Side-chain substitutions in a nanobody designed against mannose-1-phosphate guanylyltransferase

The target is mannose-1-phosphate guanylyltransferase from an unclassified Pseudomonas, possibly a single domain of the enzyme: MLVERIGLFPSSGEIGCAVRNPIAVLEHLRSLYASKALDADDSDGLCLTFAQWRFKVQLSQTQAEILLNVESRGDVALMQLKTAELLARIDEISTALSARIAISQRLQP

The starting binder is a nanobody of 114 residues: QVQLVESGGGLVQAGGSLRLSCAASGSIISFNRSGWYRQAPGKQRELVAAINIFGNIKYADSVKGRFTLSRDNAKNTVYLQMNSLKPEDTAVYYCNVKSSRDYWGQGTQVTVSS

Here is the predicted structure of the unmutated complex.
Amino acid sequence: MLVERIGLFPSSGEIGCAVRNPIAVLEHLRSLYASKALDADDSDGLCLTFAQWRFKVQLSQTQAEILLNVESRGDVALMQLKTAELLARIDEISTALSARIAISQRLQP
Amino acid sequence: QVQLVESGGGLVQAGGSLRLSCAASGSIISFNRSGWYRQAPGKQRELVAAINIFGNIKYADSVKGRFTLSRDNAKNTVYLQMNSLKPEDTAVYYCNVKSSRDYWGQGTQVTVSS
Repeated sequence: MLVERIGLFPSSGEIGCAVRNPIAVLEHLRSLYASKALDADDSDGLCLTFAQWRFKVQLSQTQAEILLNVESRGDVALMQLKTAELLARIDEISTALSARIAISQRLQP
Repeated sequence: QVQLVESGGGLVQAGGSLRLSCAASGSIISFNRSGWYRQAPGKQRELVAAINIFGNIKYADSVKGRFTLSRDNAKNTVYLQMNSLKPEDTAVYYCNVKSSRDYWGQGTQVTVSS
């Protein structure tokens, strides 16, 4: 029990997500998840911790993308489920933001 | 990869002001954190001020109200405005930026005489 709890943290690894507006996507993720988190650390990207899992997102230095890592406490299925949930959310947010930008650009000229 | 150019340090009388700047070179989209640390002789390096990706700034308690961190995204430059300087502020000030790893400037000496 103790050794398993200390040594077992299934992880998605680092997943790159190409997005046009990385900071805006992170702001939306923060708004959706931070109030539900047990702990929030935004000193280096965004890291939100929940009872049995956590995720961290960071900006890529050189590409328009965010870097996602999801971890769970001894629960591979939970880690996989939350990874899929977050990837879907990121896609939804990024698509909505791009649609708004495209509308604005058409109206200006 | 990332190169940091620091400037603005020097000798100043207590109560005076200095403005430090740190310009990051290269084609850089963003930093996850940037700011300033300092180290006085015989002491550990300590945070002075840092700004996160959301624009929120954290200051050390000892400098709140006297120091102001700001960022110019167009120039990839962070500034530290240091007002009401005290002899206790004497230290080497280091620029720090975080991407996939930490990058540190060479350090600039700030000396506050009484």

Residues are numbered sequentially along each chain, without an antibody numbering scheme. Every structure and every verdict on binding here comes from computation rather than experiment.

The target site combines helical residues (Ile23, Leu26, Glu27, Arg30), strand residues (Leu46, Gln58, Leu59, Leu67), an acidic loop from Asp42 to Gly45 and a loop bearing Ser60 and Gln61. Initially, the binder's CDR1 lies along target residues 58 to 63, CDR2 meets the helix and acidic loop, and CDR3 reaches Asp44 and Gln61. Each round alters the working design, meaning the best so far.

1. The binder is altered by Asn32Tyr + Arg33Lys, and its predicted grip loosens sharply. Both positions lie in CDR1, where Asn32 rests against the target's Gln58 and Leu59 and hydrogen-bonds to the Leu59 backbone, while Arg33 grazes Ser43 and Asp44. The variant cannot be placed reliably on the target. A tyrosine ring may be too bulky to replace the short amide, although the lysine could also contribute.

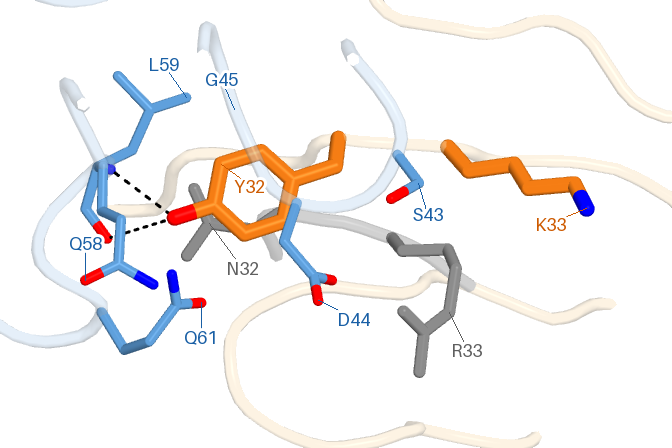
Asn32Tyr + Arg33Lys near target Ser43, Asp44, Gln58 and Leu59, with old side chains gray, new ones orange and target residues blue. Dashes in these pictures mark polar contacts in a single prediction; the text follows the consensus of the predictions, so the two can differ.

2. It seems that Ser100Pro favors predicted binding. This CDR3 serine has no stable contact, whereas proline sits against the target's Ser60 and Gln61. The binder's Lys98 also settles against Asp44, while its Ser99 gives up a hydrogen bond and close contact with Gln61. Proline plausibly adds contact surface while stiffening the loop, and it enters the working design.

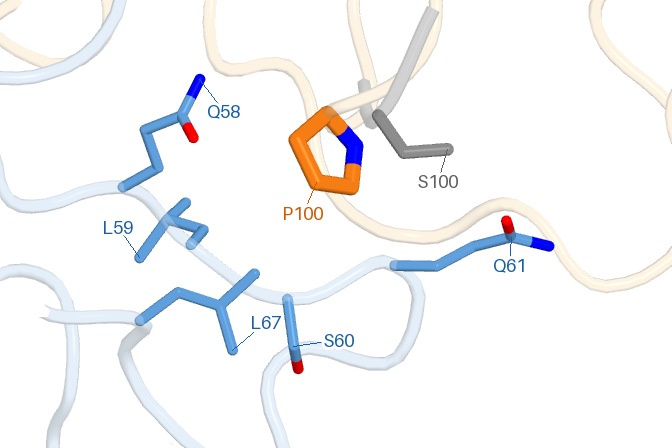
Ser100Pro beside target Gln58, Ser60, Gln61 and Leu67.

3. Ser30Thr + Asn52Asp counts as a heavy loss for predicted binding. In the working design, the binder's Ser30 touches Leu59 and Gln63 and hydrogen-bonds to the backbone of Ser60 and Gln61. Its Asn52, in CDR2, hydrogen-bonds to both the side chain and backbone of the target's Asp42. No dependable complex emerges. Aspartate would trade a hydrogen-bond donor for a negative charge facing another, a likely but unisolated cause.

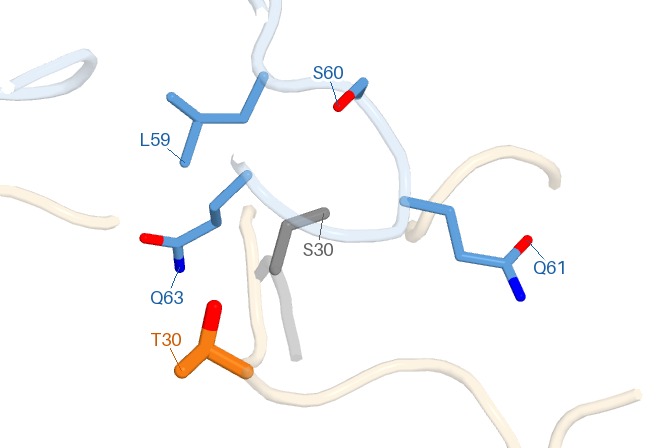
Ser30Thr, overlaid on the earlier pose, with target Leu59, Ser60, Gln61 and Gln63.

4. The modelled interaction of the Asn32Gln + Ile53Leu variant loses much of its strength, and its placement becomes uncertain. Glutamine retains the amide that binder position 32 offers to the Leu59 backbone but extends it by one carbon. Leucine moves the branch point of CDR2's Ile53, which lies against the target's Ile23 and Leu59. Since both preserve chemical character, shape probably matters at one or both positions.

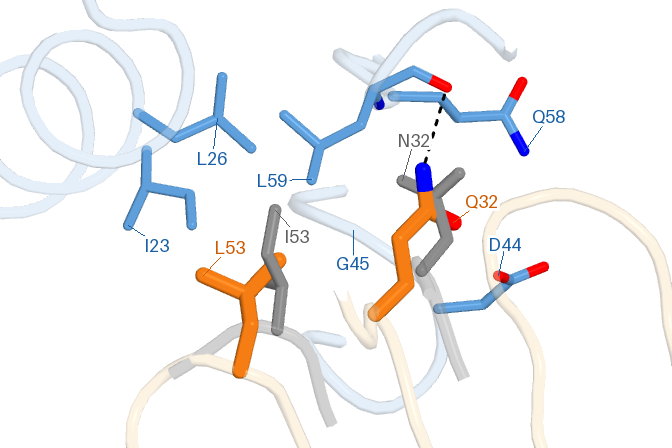
Asn32Gln + Ile53Leu among target Ile23, Leu26, Gln58 and Leu59.

5. Altering the binder by Asn32Lys + Arg33Tyr + Tyr103Thr greatly weakens its predicted hold. The substitutions replace the amide bonded to the target's Leu59, the arginine beside its acidic loop and a CDR3 tyrosine that hydrogen-bonds to Gln61. Without a credible model of the new complex, the loss cannot be divided among them.

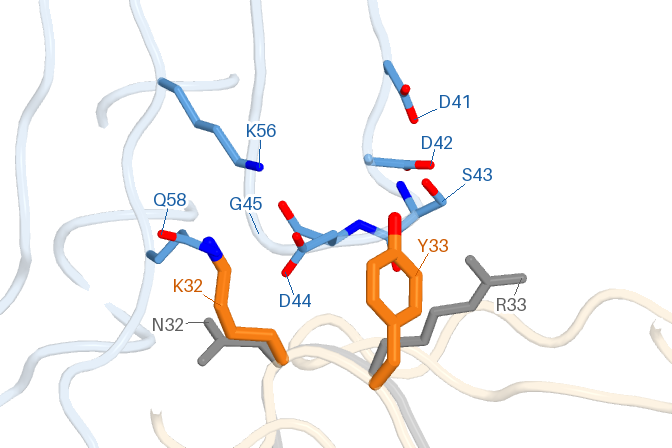
Asn32Lys + Arg33Tyr, overlaid on the earlier pose, near target Asp42, Ser43, Asp44 and Gln58.

6. Phe54Val appears strongly unfavorable to predicted binding, leaving no well-defined binding mode. The binder's Phe54, in CDR2, spans the target's Leu26, Glu27, Arg30, Asp42 and Leu46. Its ring can cover both the leucines and the nonpolar stems of the charged residues. Valine is hydrophobic too, so the loss suggests that this position needs the reach or flat face of the ring.

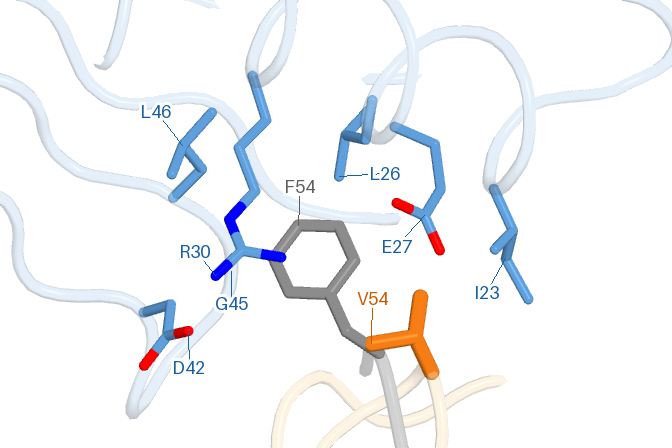
Phe54Val, overlaid on the earlier pose, with target Leu26, Glu27, Arg30, Asp42 and Leu46.

7. Ile53Phe + Phe54Ala ranks as a large loss for computed binding. The pair effectively moves the CDR2 ring back one position, toward the target's Ile23 and Leu59, and leaves only a methyl group facing Leu26 and Leu46. No convincing arrangement results. Removing Phe54 may be sufficient explanation, given round 6, so the effect of Phe53 remains unknown.

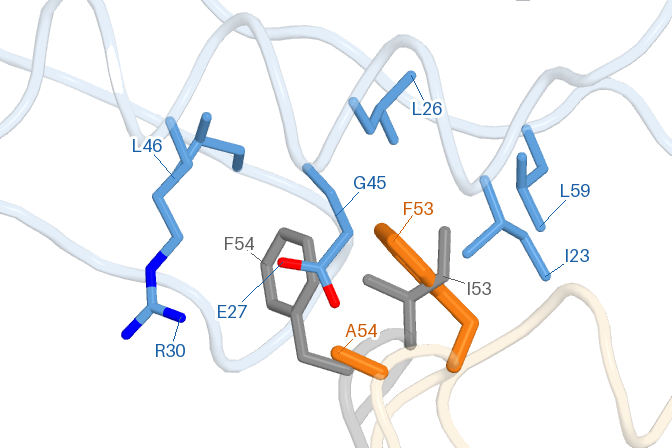
Ile53Phe + Phe54Ala, overlaid on the earlier pose, with target Ile23, Leu26, Leu46 and Leu59.

8. The interaction of the Arg33Asn + Ser99Arg + Tyr103Asn variant is predicted to be far weaker, with no trustworthy geometry. It removes the binder's positive charge near Asp44, puts a long cation where Ser99 skims the target's Gln61, and drops the tyrosine bonded to that glutamine. Lost charge complementarity and crowding are both possible causes.

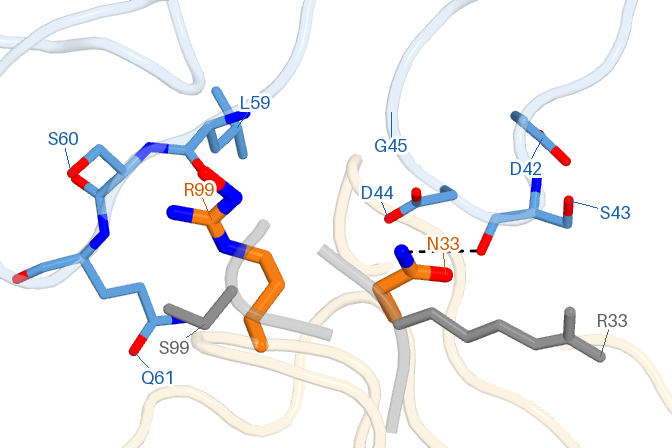
Ser99Arg and Arg33Asn with target Ser43, Asp44, Ser60 and Gln61.

9. The binder receives Ser30Thr + Asn32Glu, and its expected grip slackens severely. Threonine adds a methyl group where Ser30 lies close to the target backbone. Glutamate cannot donate a side-chain hydrogen bond to Leu59 and would bring negative charge near the target's Asp44. Either might explain why the variant finds no secure position.

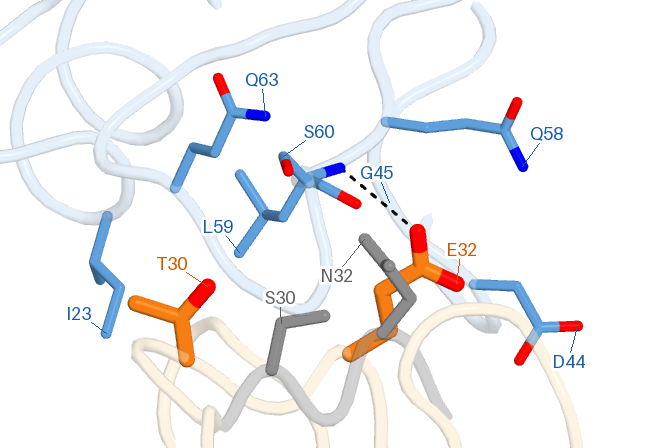
Asn32Glu and Ser30Thr near target Asp44, Gln58, Leu59 and Ser60.

10. Ser27Asn proves highly unfavorable to modelled binding. The binder's Ser27, in CDR1, hydrogen-bonds to the target's Gln61, and with asparagine the complex is no longer reliably predicted. The larger amide may not suit the same geometry, but this contact hardly explains so large an effect.

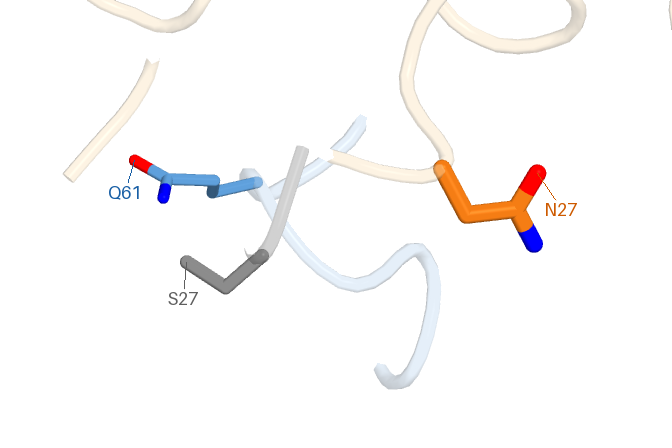
Ser27Asn, overlaid on the earlier pose, beside target Gln61.

11. Arg33Tyr alone amounts to a major loss of predicted binding, with no settled orientation on the target. Although the binder's Arg33 only brushes Ser43 and Asp44, its flexible, positively charged side chain may complement the acidic loop in a way that a neutral ring cannot. This substitution could by itself account for round 5.

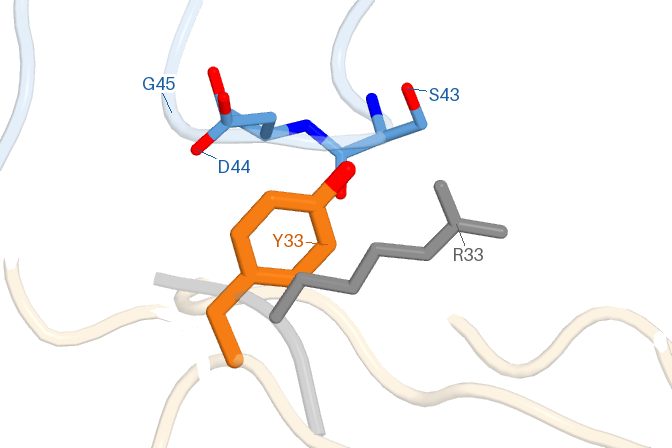
Arg33Tyr, overlaid on the earlier pose, beside target Ser43, Asp44 and Gly45.

12. The interaction of the Ile53Val + Ser99Gln variant gains predicted strength. Where the binder's Ile53 meets Ile23 and Leu59, the smaller valine meets Leu26, Gly45 and Leu59. Gln99 reaches further than serine, lying against Gln61 and hydrogen-bonding to the Ser60 backbone. CDR1 cedes some ground, as Ile29 loses its backbone bond to Gln61 and its contact with Thr62, and Ser30 eases away from Leu59. Either substitution could supply the gain, and both are carried forward.

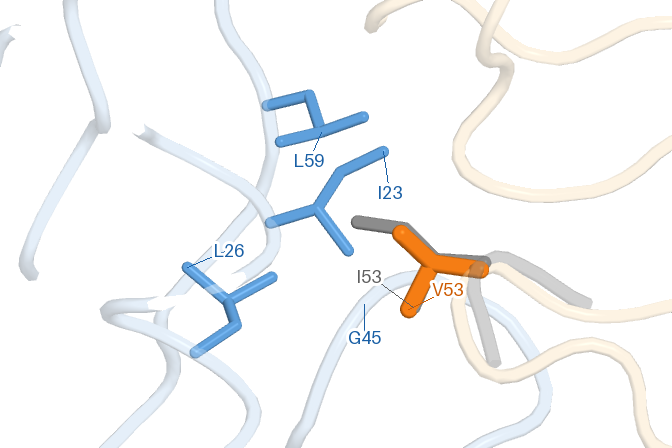
Ile53Val among target Ile23, Leu26, Gly45 and Leu59.

13. With Ser30Ile + Asn32Tyr + Arg33Ser, the binder's computed grip loosens drastically and its position is left unresolved. Ser30 now only skims the target's Leu59, but Asn32 fits against Asp44, Gln58 and Leu59 and retains its backbone hydrogen bond. Added bulk at binder positions 30 and 32 and lost charge at 33 are all plausible liabilities.

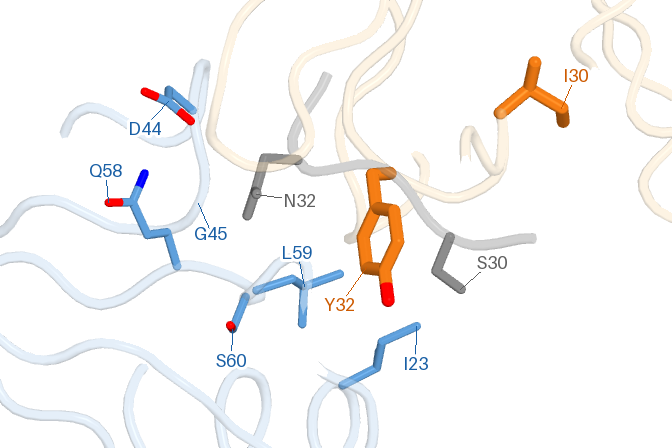
Asn32Tyr and Ser30Ile, overlaid on the earlier pose, near target Asp44, Gln58, Leu59 and Ser60.

14. Tyr103Phe seems inconsequential for predicted binding. By this stage the binder's Tyr103 makes only glancing contact with the target's Gln61, and phenylalanine makes no persistent contact. The hydroxyl therefore appears dispensable here, and the working design keeps its tyrosine.

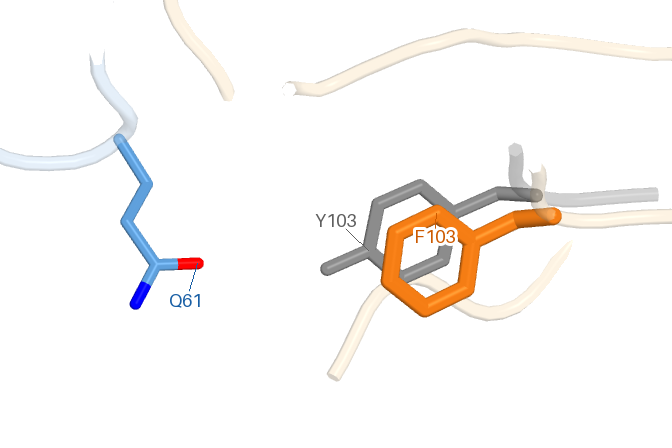
Tyr103Phe near target Gln61.

15. Phe31Leu + Arg33Lys + Asn56Lys registers as a steep loss for predicted binding, yielding no reliable complex. All the replaced binder residues touch the target lightly: Phe31 at Leu59, Arg33 at Ser43 and Asp44, and Asn56 at Arg30 and Asp42. These contacts explain little. Lys56 might be repelled by the target's Arg30, and the recurrence of Arg33Lys from round 1 raises the possibility that charge alone is insufficient at position 33.

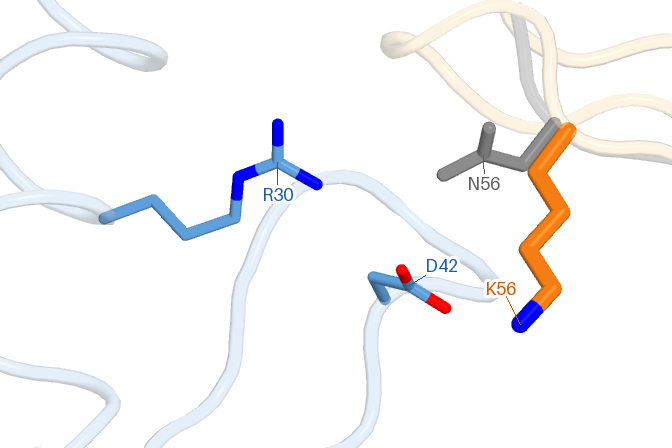
Asn56Lys, overlaid on the earlier pose, near target Arg30 and Asp42.

16. The modelled interaction of the Ser30Val + Val53Ile + Phe54Gln variant falls far below that of the working design, and its geometry is indeterminate. Valine adds a branched side chain near the target's Leu59, while isoleucine restores a residue tolerated earlier. Replacing the ring over Leu26 and Leu46 with a polar glutamine is the likeliest cause, consistent with round 6, though it is not tested alone.

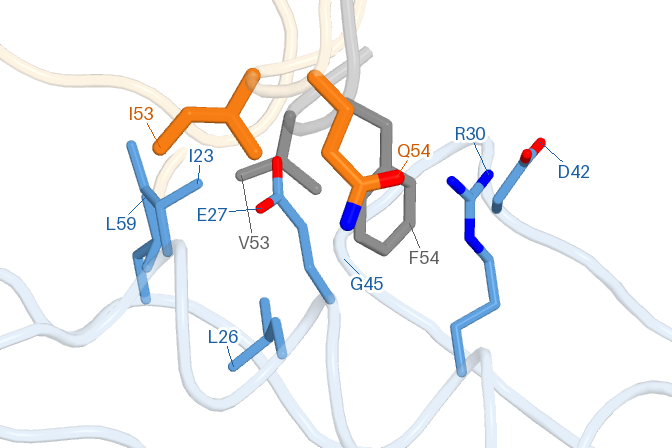
Phe54Gln and Val53Ile, overlaid on the earlier pose, with target Leu26, Glu27, Arg30 and Leu59.

17. The binder is altered by Asn56Ser + Lys98Asn + Tyr103Ser, and its predicted grip tightens. The new serines make no lasting target contact, ending light touches on Arg30 and Asp42 (position 56) and Gln61 (position 103). Asn98 only grazes Asp44 and Gln58, surrendering the lysine's salt bridge to Asp44. The binder's Arg33 now forms that bridge, while Asn32 gains contact with Gly45 and Pro100 loses contact with Gln61. Removing the lysine may free Asp44 for the arginine, but no substitution is isolated. All three join the working design.

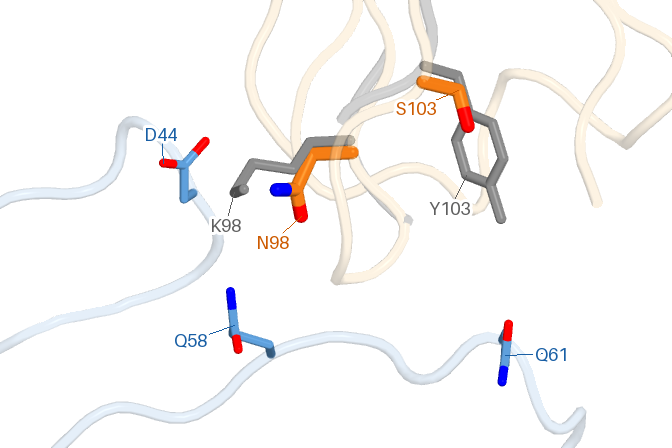
Lys98Asn and Tyr103Ser near target Asp44, Gln58 and Gln61.

18. Ser30Arg + Asn52Leu + Asn98Glu appears very unfavorable to predicted binding, and no stable placement is found. Leucine cannot reproduce the side-chain hydrogen bonding of the binder's Asn52 with Asp42. Glu98 would set a negative charge beside the target's Asp44, and Arg30 would add considerable bulk to CDR1 near Leu59. Any of these could contribute.

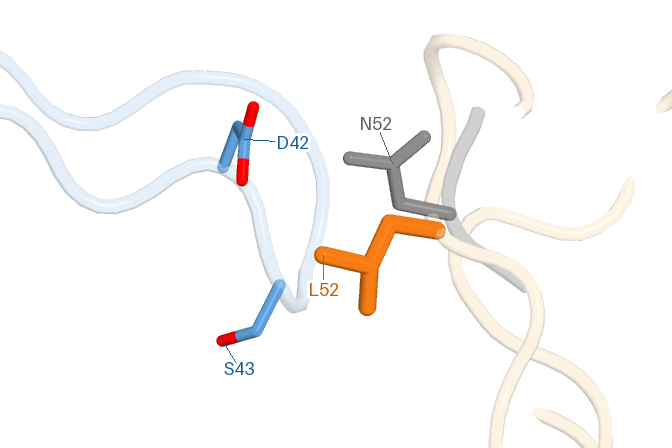
Asn52Leu, overlaid on the earlier pose, beside target Asp42 and Ser43.

The best design is that of round 17, carrying Ile53Val + Asn56Ser + Lys98Asn + Ser99Gln + Ser100Pro + Tyr103Ser. Its predicted binding is far better than that of the start, although the modelled interface is only moderately certain.

Its sequence is: QVQLVESGGGLVQAGGSLRLSCAASGSIISFNRSGWYRQAPGKQRELVAAINVFGSIKYADSVKGRFTLSRDNAKNTVYLQMNSLKPEDTAVYYCNVNQPRDSWGQGTQVTVSS

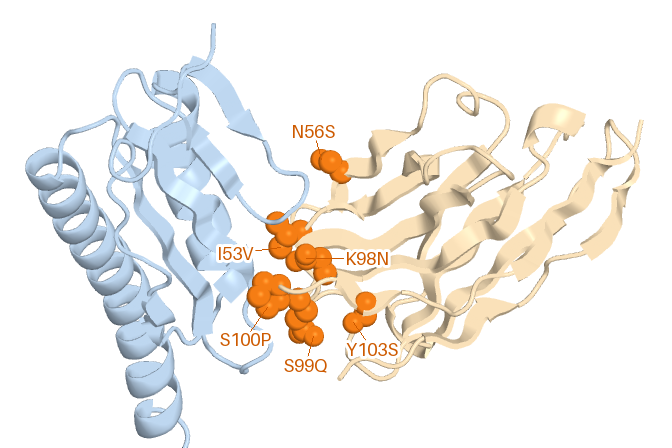
The final complex, with the target pale blue, the binder pale orange and side chains that differ from the start as orange spheres.

The predictions favor a binder with an aromatic ring at position 54, covering the target's Leu26, Leu46 and their charged neighbors, and a compact hydrophobic residue at 53, facing Leu26, Gly45 and Leu59. They favor short, neutral amides at 32 and 52, bonded to the Leu59 backbone and to Asp42, and arginine at 33, paired with Asp44. In CDR3, they favor proline at 100, finally resting against Gln58, Ser60 and Leu67, and accommodate glutamine at 99 against Gln61. Positions 56, 98 and 103 accept small polar residues when changed together.

The clearest things to avoid, each predicted to be harmful alone, are valine at binder position 54, tyrosine at 33 and asparagine at 27. Enlarging positions 30 or 32, replacing Asn52 and bringing acidic side chains toward the target's Asp42 and Asp44 also accompany large predicted losses, but only in combinations, so those cautions are less certain.